User: My target is a LuxR C-terminal-related transcriptional regulator from Coriobacteriia.

Target sequence: MPVKSSATNHVPEAAEGPAPGAAPSVDDAAIDPEAHLADFAGRFSLTPRETEVLAAATADERPLKHVAADMGISLRVLQRHLTSLYQKTGTQSRVGLTKLFWE

Starting 90-residue minibinder: RRESAFWREFERIVFGEEARREAGMSKEEQDNIILRVLVLLLRARRSARRRSMRRLFGRAGRRFARVRNIEELKREGRRFRREYAEELAR

Computed backbone of the complex, before any changes:
């Protein structure tokens, strides 16, 4: 067994992992969009539907009526979800929501 | 050049014809232009491979998120233009 220090070959420096004194930054989470979205949804207790609306509303600059159509809901229903998102996140607009999602 | 697609679109949005017509522009129209910039910066940050570029896009995005109108957008745009060029030169 003298040299399974080849264990050394497989010893990932990640043995200490990112946890010791190095929390992942927001920019790191942005590289993995699904993880970032899930983390954000957890932070603000978003429902699955609110999370879907968040993702759609921050994906591009489509007019909101197009976003609603692509989701198979009316603009009124979309606006109700956005209002809930604004209340839960402390934001007041699609632009404000998008800013917070950037963090 | 490596950033031409991003920069071409950014320049078009911030300094292009639409933004030049700020007179009479509604708040909704101004907010839409601001939203387009934020989405563009988010996409650029997500696709950037260099940490310094991700940080540049992140800081710019947060500044643009505080922009309230087209004049502020253009001012931040000129600042970002310098920062972007400096980062590319490194």
């Amino acid at each position: 067994m003298p040299v399974k220090s080849s264990a050394t070959n497989h010893v990932p420096e990640a043995a200490e992992g990112p946890a010791p004194g190095a929390a992942p930054s927001v920019d790191d989470a942005a590289i993995d969009p699904e993880a970032h979205l899930a983390d954000f949804a957890g932070r603000f207790s978003l429902t699955p539907r609110e999370t879907e609306v968040l993702a759609a509303a921050t994906a591009d600059e489509r007019p909101l009526k197009h976003v609603a159509a692509d989701m198979g809901i009316s603009l009124r229903v979309l606006q109700r979800h956005l209002t809930s998102l604004y209340q839960k996140t402390g934001t007041q607009s699609r632009v404000g929501l998008t800013k917070l999602f950037w963090e | 050049r490596r950033e031409s697609a991003f920069w071409r679109e950014f320049e078009r949005i911030v300094f292009g014809e639409e933004a030049r017509r700020e007179a009479g522009m509604s708040k909704e129209e101004q907010d839409n232009i601001i939203l387009r910039v934020l989405v563009l910066l988010l996409r650029a940050r997500r696709s950037a491979r260099r940490r310094s570029m991700r940080r540049l896009f992140g800081r710019a995005g947060r500044r643009f998120a505080r922009v309230r109108n087209i004049e502020e957008l253009k001012r931040e745009g000129r600042r970002f233009r310098r920062e972007y060029a400096e980062e590319l030169a490194r």

How does this design sit on the target?

Model: Mostly through its second helix. Binder L35 rests against target E61, R94 and T98, while binder L38, L41, L42 and R45 gather around target W102. The third helix reaches target I31 and K99. All structures and binding changes here are computed predictions, not laboratory measurements.

User: Does L42M make it a better or a worse binder?

Model: A far better one, as predicted. Both side chains lie against target W102, but the binder shifts, bringing its third helix to target D27 and D28. Flexible methionine may fit more easily than branched leucine. This becomes the parent sequence, on which the next step builds.

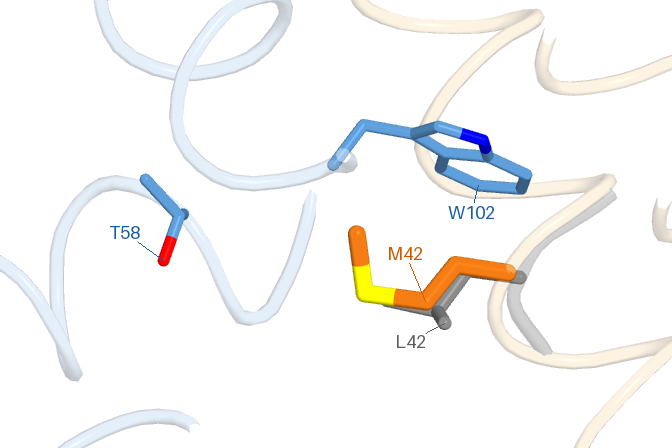
L42M with target T58 and W102 in blue, the old side chain in gray overlaid on the new pose, and the new one in orange. Each close-up shows one of several predicted models, with close polar atoms joined by dashes; only those that persist from model to model count as bonds in the text.

User: What's the binding outcome of R55E?

Model: A large predicted reduction. Binder R55 touches target D27 and forms a salt bridge with D28. Glutamate keeps neither contact, plausibly because these acidic residues repel it, and the pose moves.

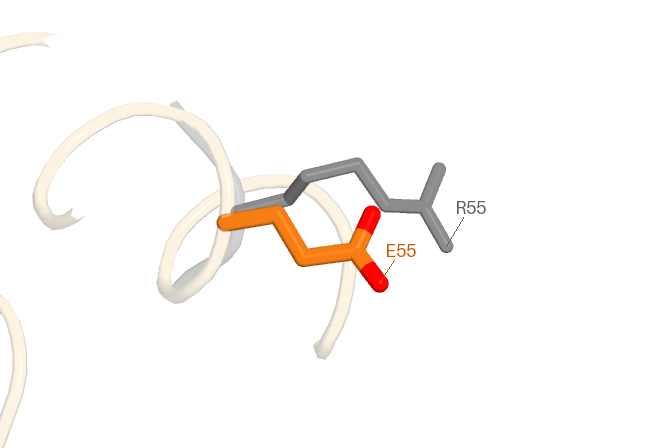
R55E, overlaid on the new pose, with no target residue near enough to draw.

User: Does L35A with R45Q compromise binding?

Model: Yes, severely, in the prediction. Alanine keeps target R94 and V95 but falls short of T98, while glutamine loses the salt bridge to target D27 and the contact with I31. The binder shifts, and either substitution could be responsible.

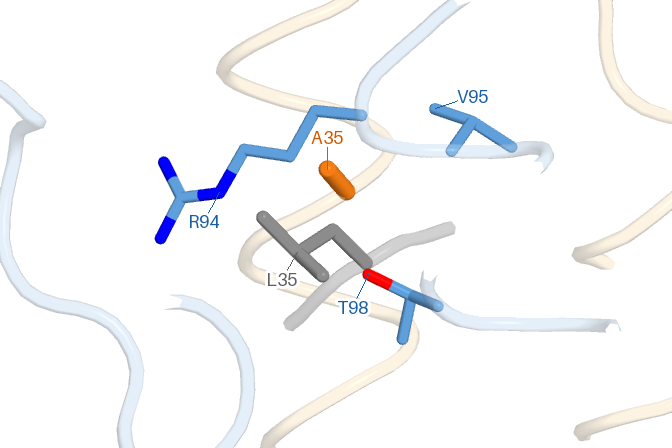
L35A beside target R94, V95 and T98.

User: Would you estimate that L35F with G61L strengthens, weakens or preserves binding?

Model: Strengthens, by this estimate. Phenylalanine keeps target R94, V95 and T98 and adds E61. Leucine settles against target W102, which glycine only grazed, and the pose adjusts. Both may bury more surface, though their effects can't be separated. Both join the parent sequence.

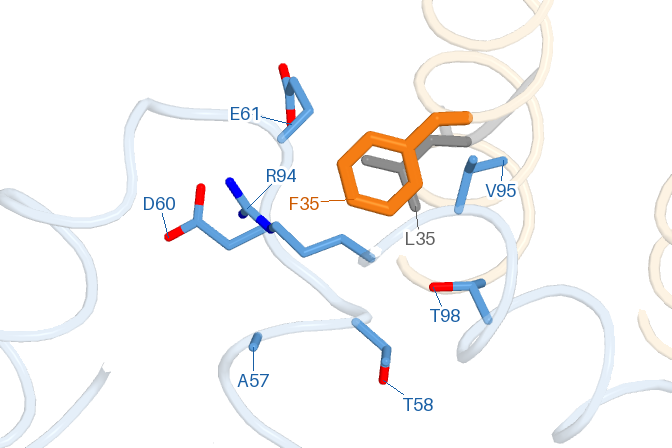
L35F among target E61, R94, V95 and T98.

User: Is the M42R variant a poorer binder than the parent sequence?

Model: Yes, it is predicted to be far poorer. Methionine nestles among target T58, A59 and W102, whereas with arginine the binder has no reliable placement. Burying a charge there is probably costly.

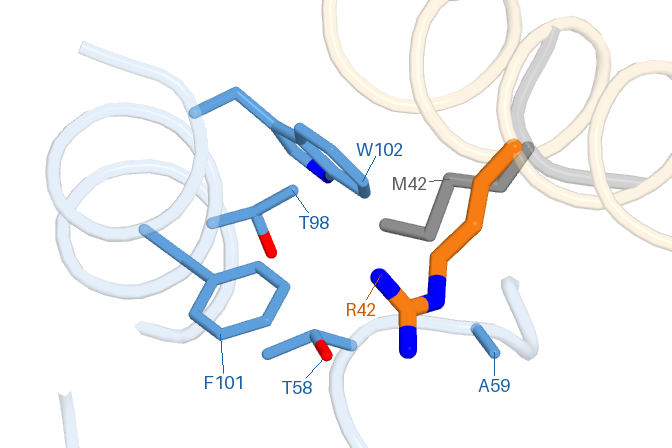
M42R on the earlier pose, near target T58, A59 and W102.

User: What happens when the binder carries R59V and V67L?

Model: Predicted binding stays level. Valine at 59 gives up only a faint contact with target D27. Binder position 67 hydrogen-bonds to target K99 through its backbone, which leucine does too. Despite a new salt bridge from binder D31 to that lysine, neither substitution is kept.

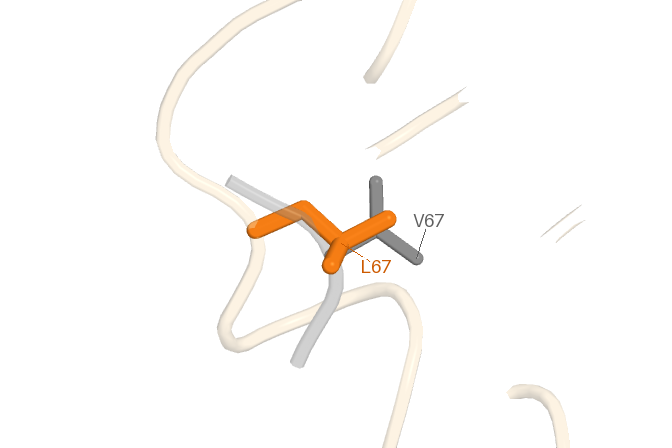
V67L, with no target residue within drawing range.

User: Is the binder better or worse with L38F?

Model: Much worse, according to the prediction. Leucine sits against target T98, and the variant finds no convincing pose. A rigid ring may be too bulky here.

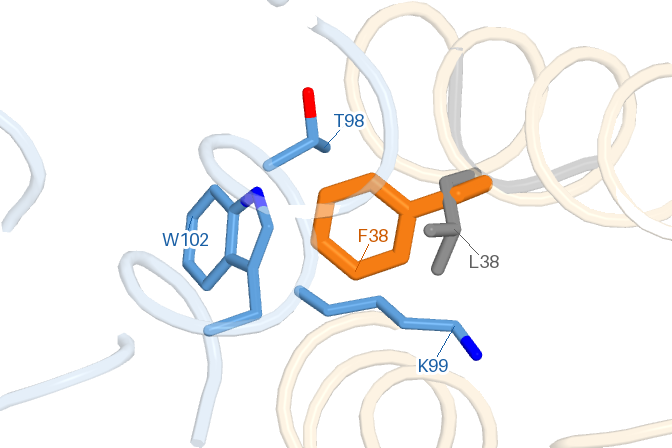
L38F on the earlier pose, with target T98, K99 and W102.

User: What's the outcome of L61S?

Model: A steep reduction in computed binding. Leucine covers target W102, and with serine the binder's position becomes uncertain. A small polar group presumably can't replace that nonpolar contact with tryptophan.

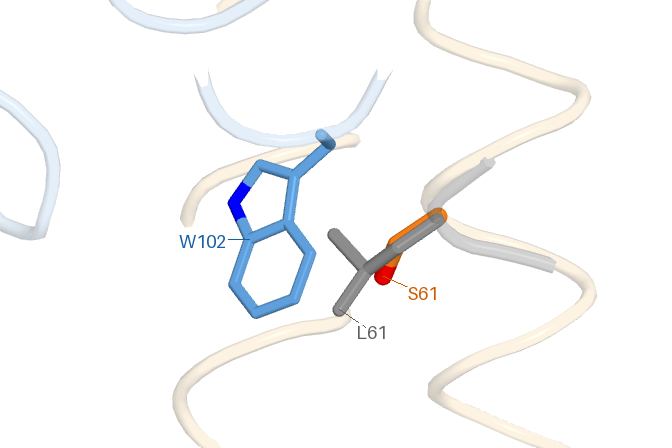
L61S on the earlier pose, beside target W102.

User: Does V39L compromise binding?

Model: Yes, predicted binding falls sharply. Valine fits against target A59, D60 and E61, while leucine yields no dependable pose. There may be no room for a longer side chain.

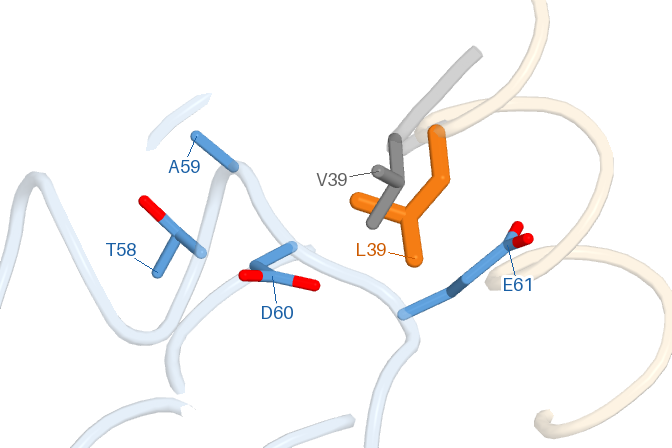
V39L facing target T58, A59, D60 and E61.

User: What's your best estimate for R62L?

Model: It weakens binding greatly, by this estimate. Arginine's salt bridge with target D27 gives way to glancing contacts with V26, W102 and E103. As at binder position 55, positive charge seems to suit this acidic stretch.

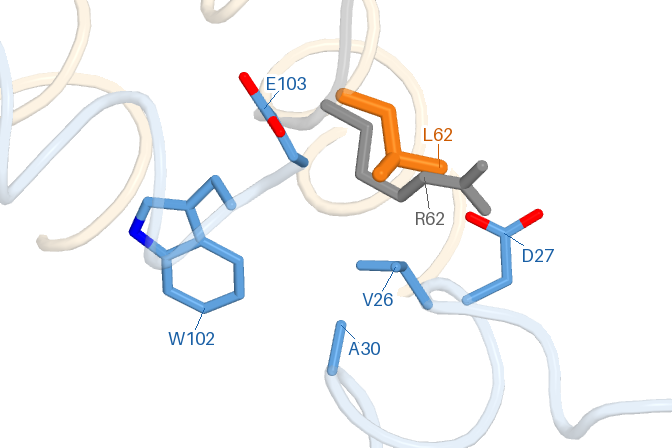
R62L with target V26, D27, W102 and E103.

User: Is the F35Y variant a poorer binder?

Model: Yes, far poorer as modelled. Phenylalanine lodges among target E61, R94, V95 and T98, but the tyrosine variant can't be placed reliably. Its added hydroxyl may be crowded, or buried without a partner.

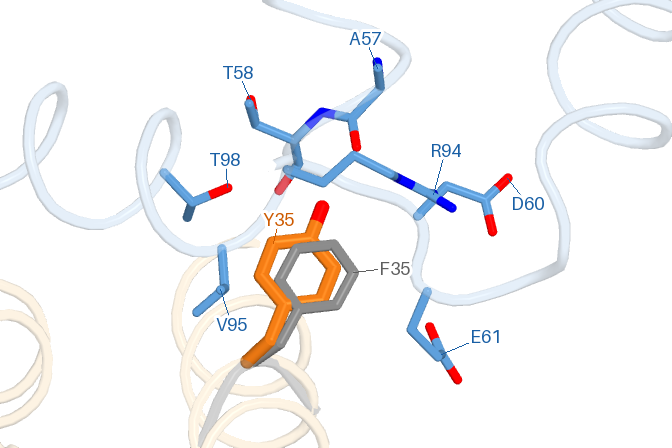
F35Y on the earlier pose, among target E61, R94, V95 and T98.

User: What happens to binding with R45A?

Model: It is expected to improve. Arginine's hydrogen bond to the backbone of target I31 goes, and alanine only brushes that residue. However, binder L38 now meets target K99, binder R46 meets target P33, and binder R43 hydrogen-bonds to the backbone of target A59. Less bulk may let the helix seat better. R45A is carried forward.

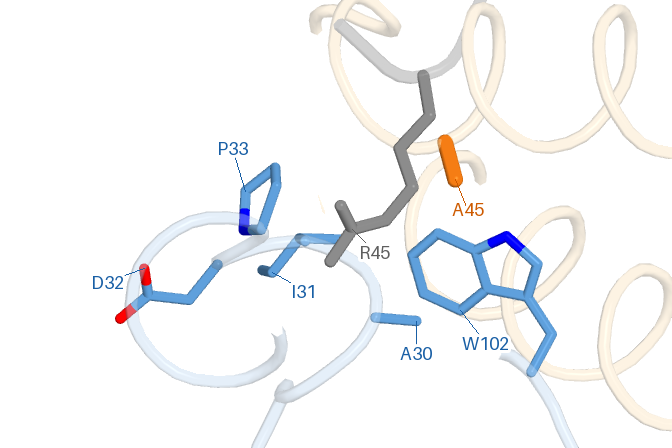
R45A near target A30, I31 and P33.

User: Does G58A make a better or a worse binder?

Model: Neither; the prediction stays comparable. Alanine reaches target I31, where glycine had no lasting contact, and the pose shifts without evident benefit. The parent sequence keeps glycine.

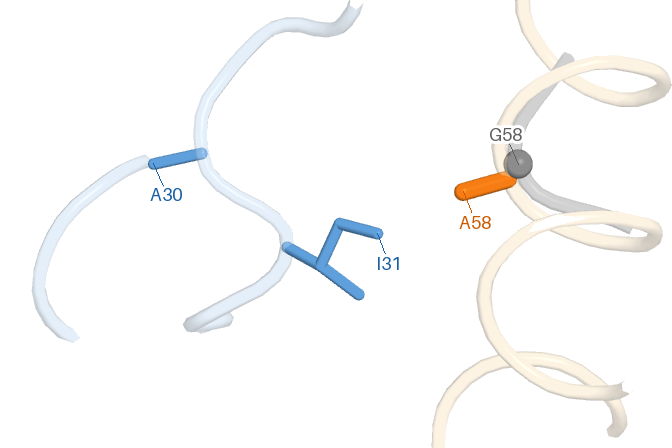
G58A beside target A30 and I31.

User: What's the outcome of F35A with R66K?

Model: A large reduction in modelled binding. Alanine loses the ring's contacts with target D60, E61, R94, V95 and T98, lysine loses a marginal one with target K99, and the binder moves. The missing ring is the likelier cause, although this step doesn't isolate it.

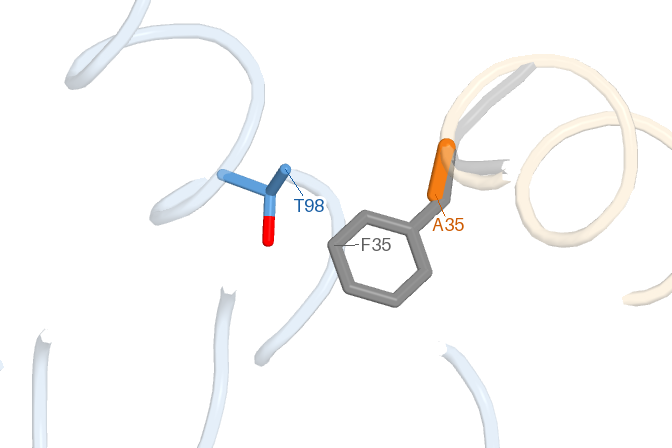
F35A, overlaid on the new pose, with target T98.

User: Does D31I with R51F compromise binding?

Model: Yes, the predicted loss is large. Isoleucine keeps aspartate's contact with target V95, while phenylalanine trades a light touch on target D28 for packing against A30. Elsewhere, binder L38 loses target T98, and binder V39 and R43 lose target A59. That suggests a loosened second helix, with neither substitution singled out.

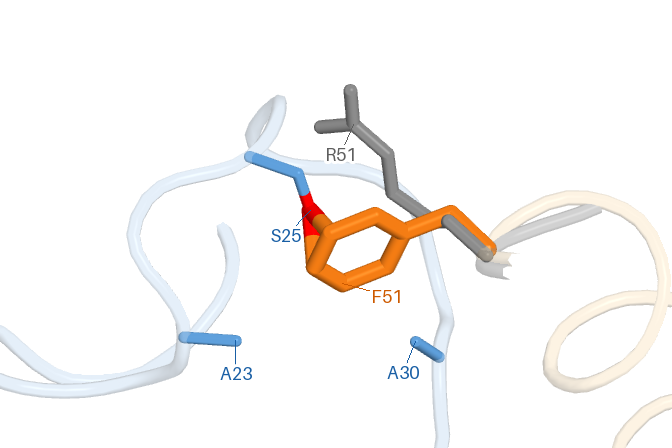
R51F, overlaid on the new pose, with target A23, S25 and A30.

User: Would F10Y with M42A strengthen, weaken or preserve binding?

Model: Strengthen it, by this estimate. Binder position 10 stays clear of the target either way. Alanine keeps methionine's contact with target W102 but loses A59, so the contacts don't explain the gain. Both substitutions enter the parent sequence.

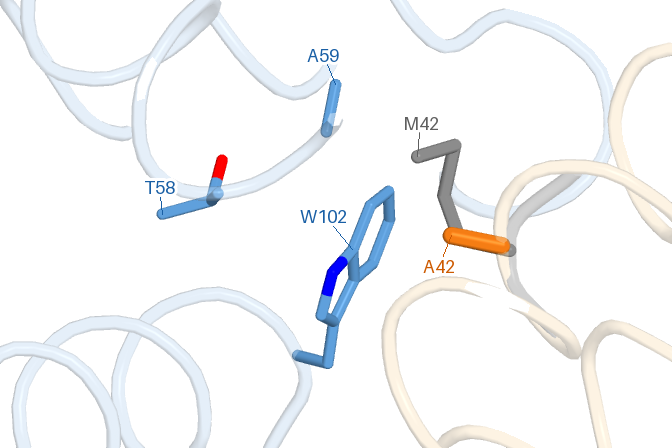
M42A with target T58, A59 and W102.

User: Is the A45S variant a poorer binder?

Model: No, it is predicted to be equivalent. Alanine skims target A30 and serine skims I31. Binder R55 gains contacts with target D28, A29 and A30, to no clear advantage, so alanine stays.

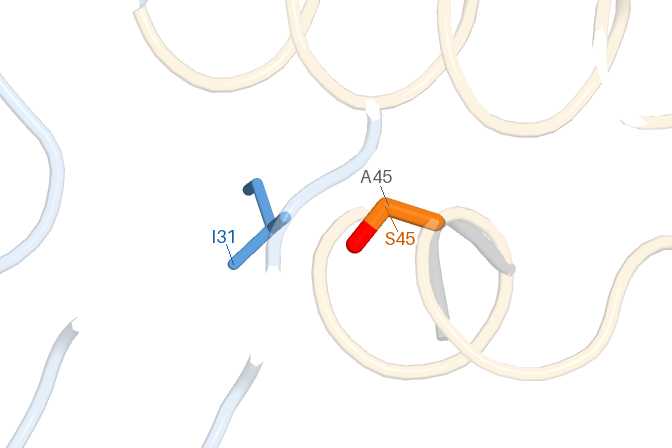
A45S, overlaid on the new pose, beside target I31.

User: Which design comes out best, and what does this target want?

Model: The best carries F10Y, L35F, L42A, R45A and G61L. It is predicted to bind far better than the starting design, with a confidently modelled interface.

Final sequence: RRESAFWREYERIVFGEEARREAGMSKEEQDNIIFRVLVLLARAARSARRRSMRRLFGRALRRFARVRNIEELKREGRRFRREYAEELAR

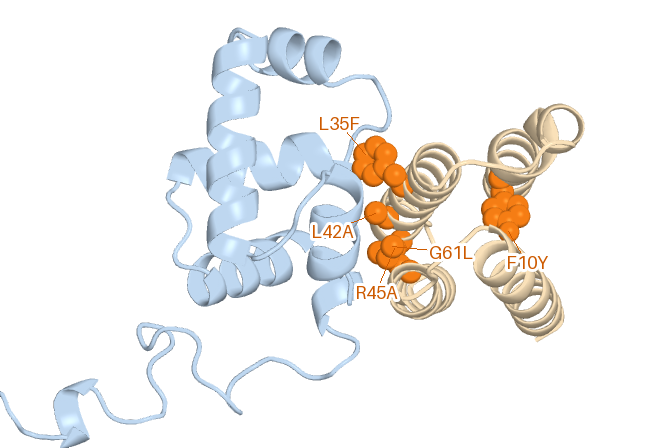
The final complex, with the target pale blue, the binder pale orange and side chains that differ from the start as orange spheres.

The predictions favor a closely fitted nonpolar face. On the binder's second helix, that means phenylalanine at 35 against target E61, R94, V95 and T98, leucine at 38 against target T98 and K99, and valine at 39 against target A59 through E61. Target W102 is best served by leucine at binder position 61 and an uncharged, unbranched residue at 42, either methionine or, alongside F10Y, alanine. A small side chain suits binder position 45.

Around that face, they favor keeping the binder's arginines: R43 bonding to the backbone of target A59, and R55 and R62 near the acidic stretch around target D27.

They disfavor removing the positive charge at binder positions 55 or 62, enlarging 38 or 39, and placing arginine at 42, serine at 61 or tyrosine at 35. Alanine at 35 also looks unfavorable, though it appears only in paired substitutions.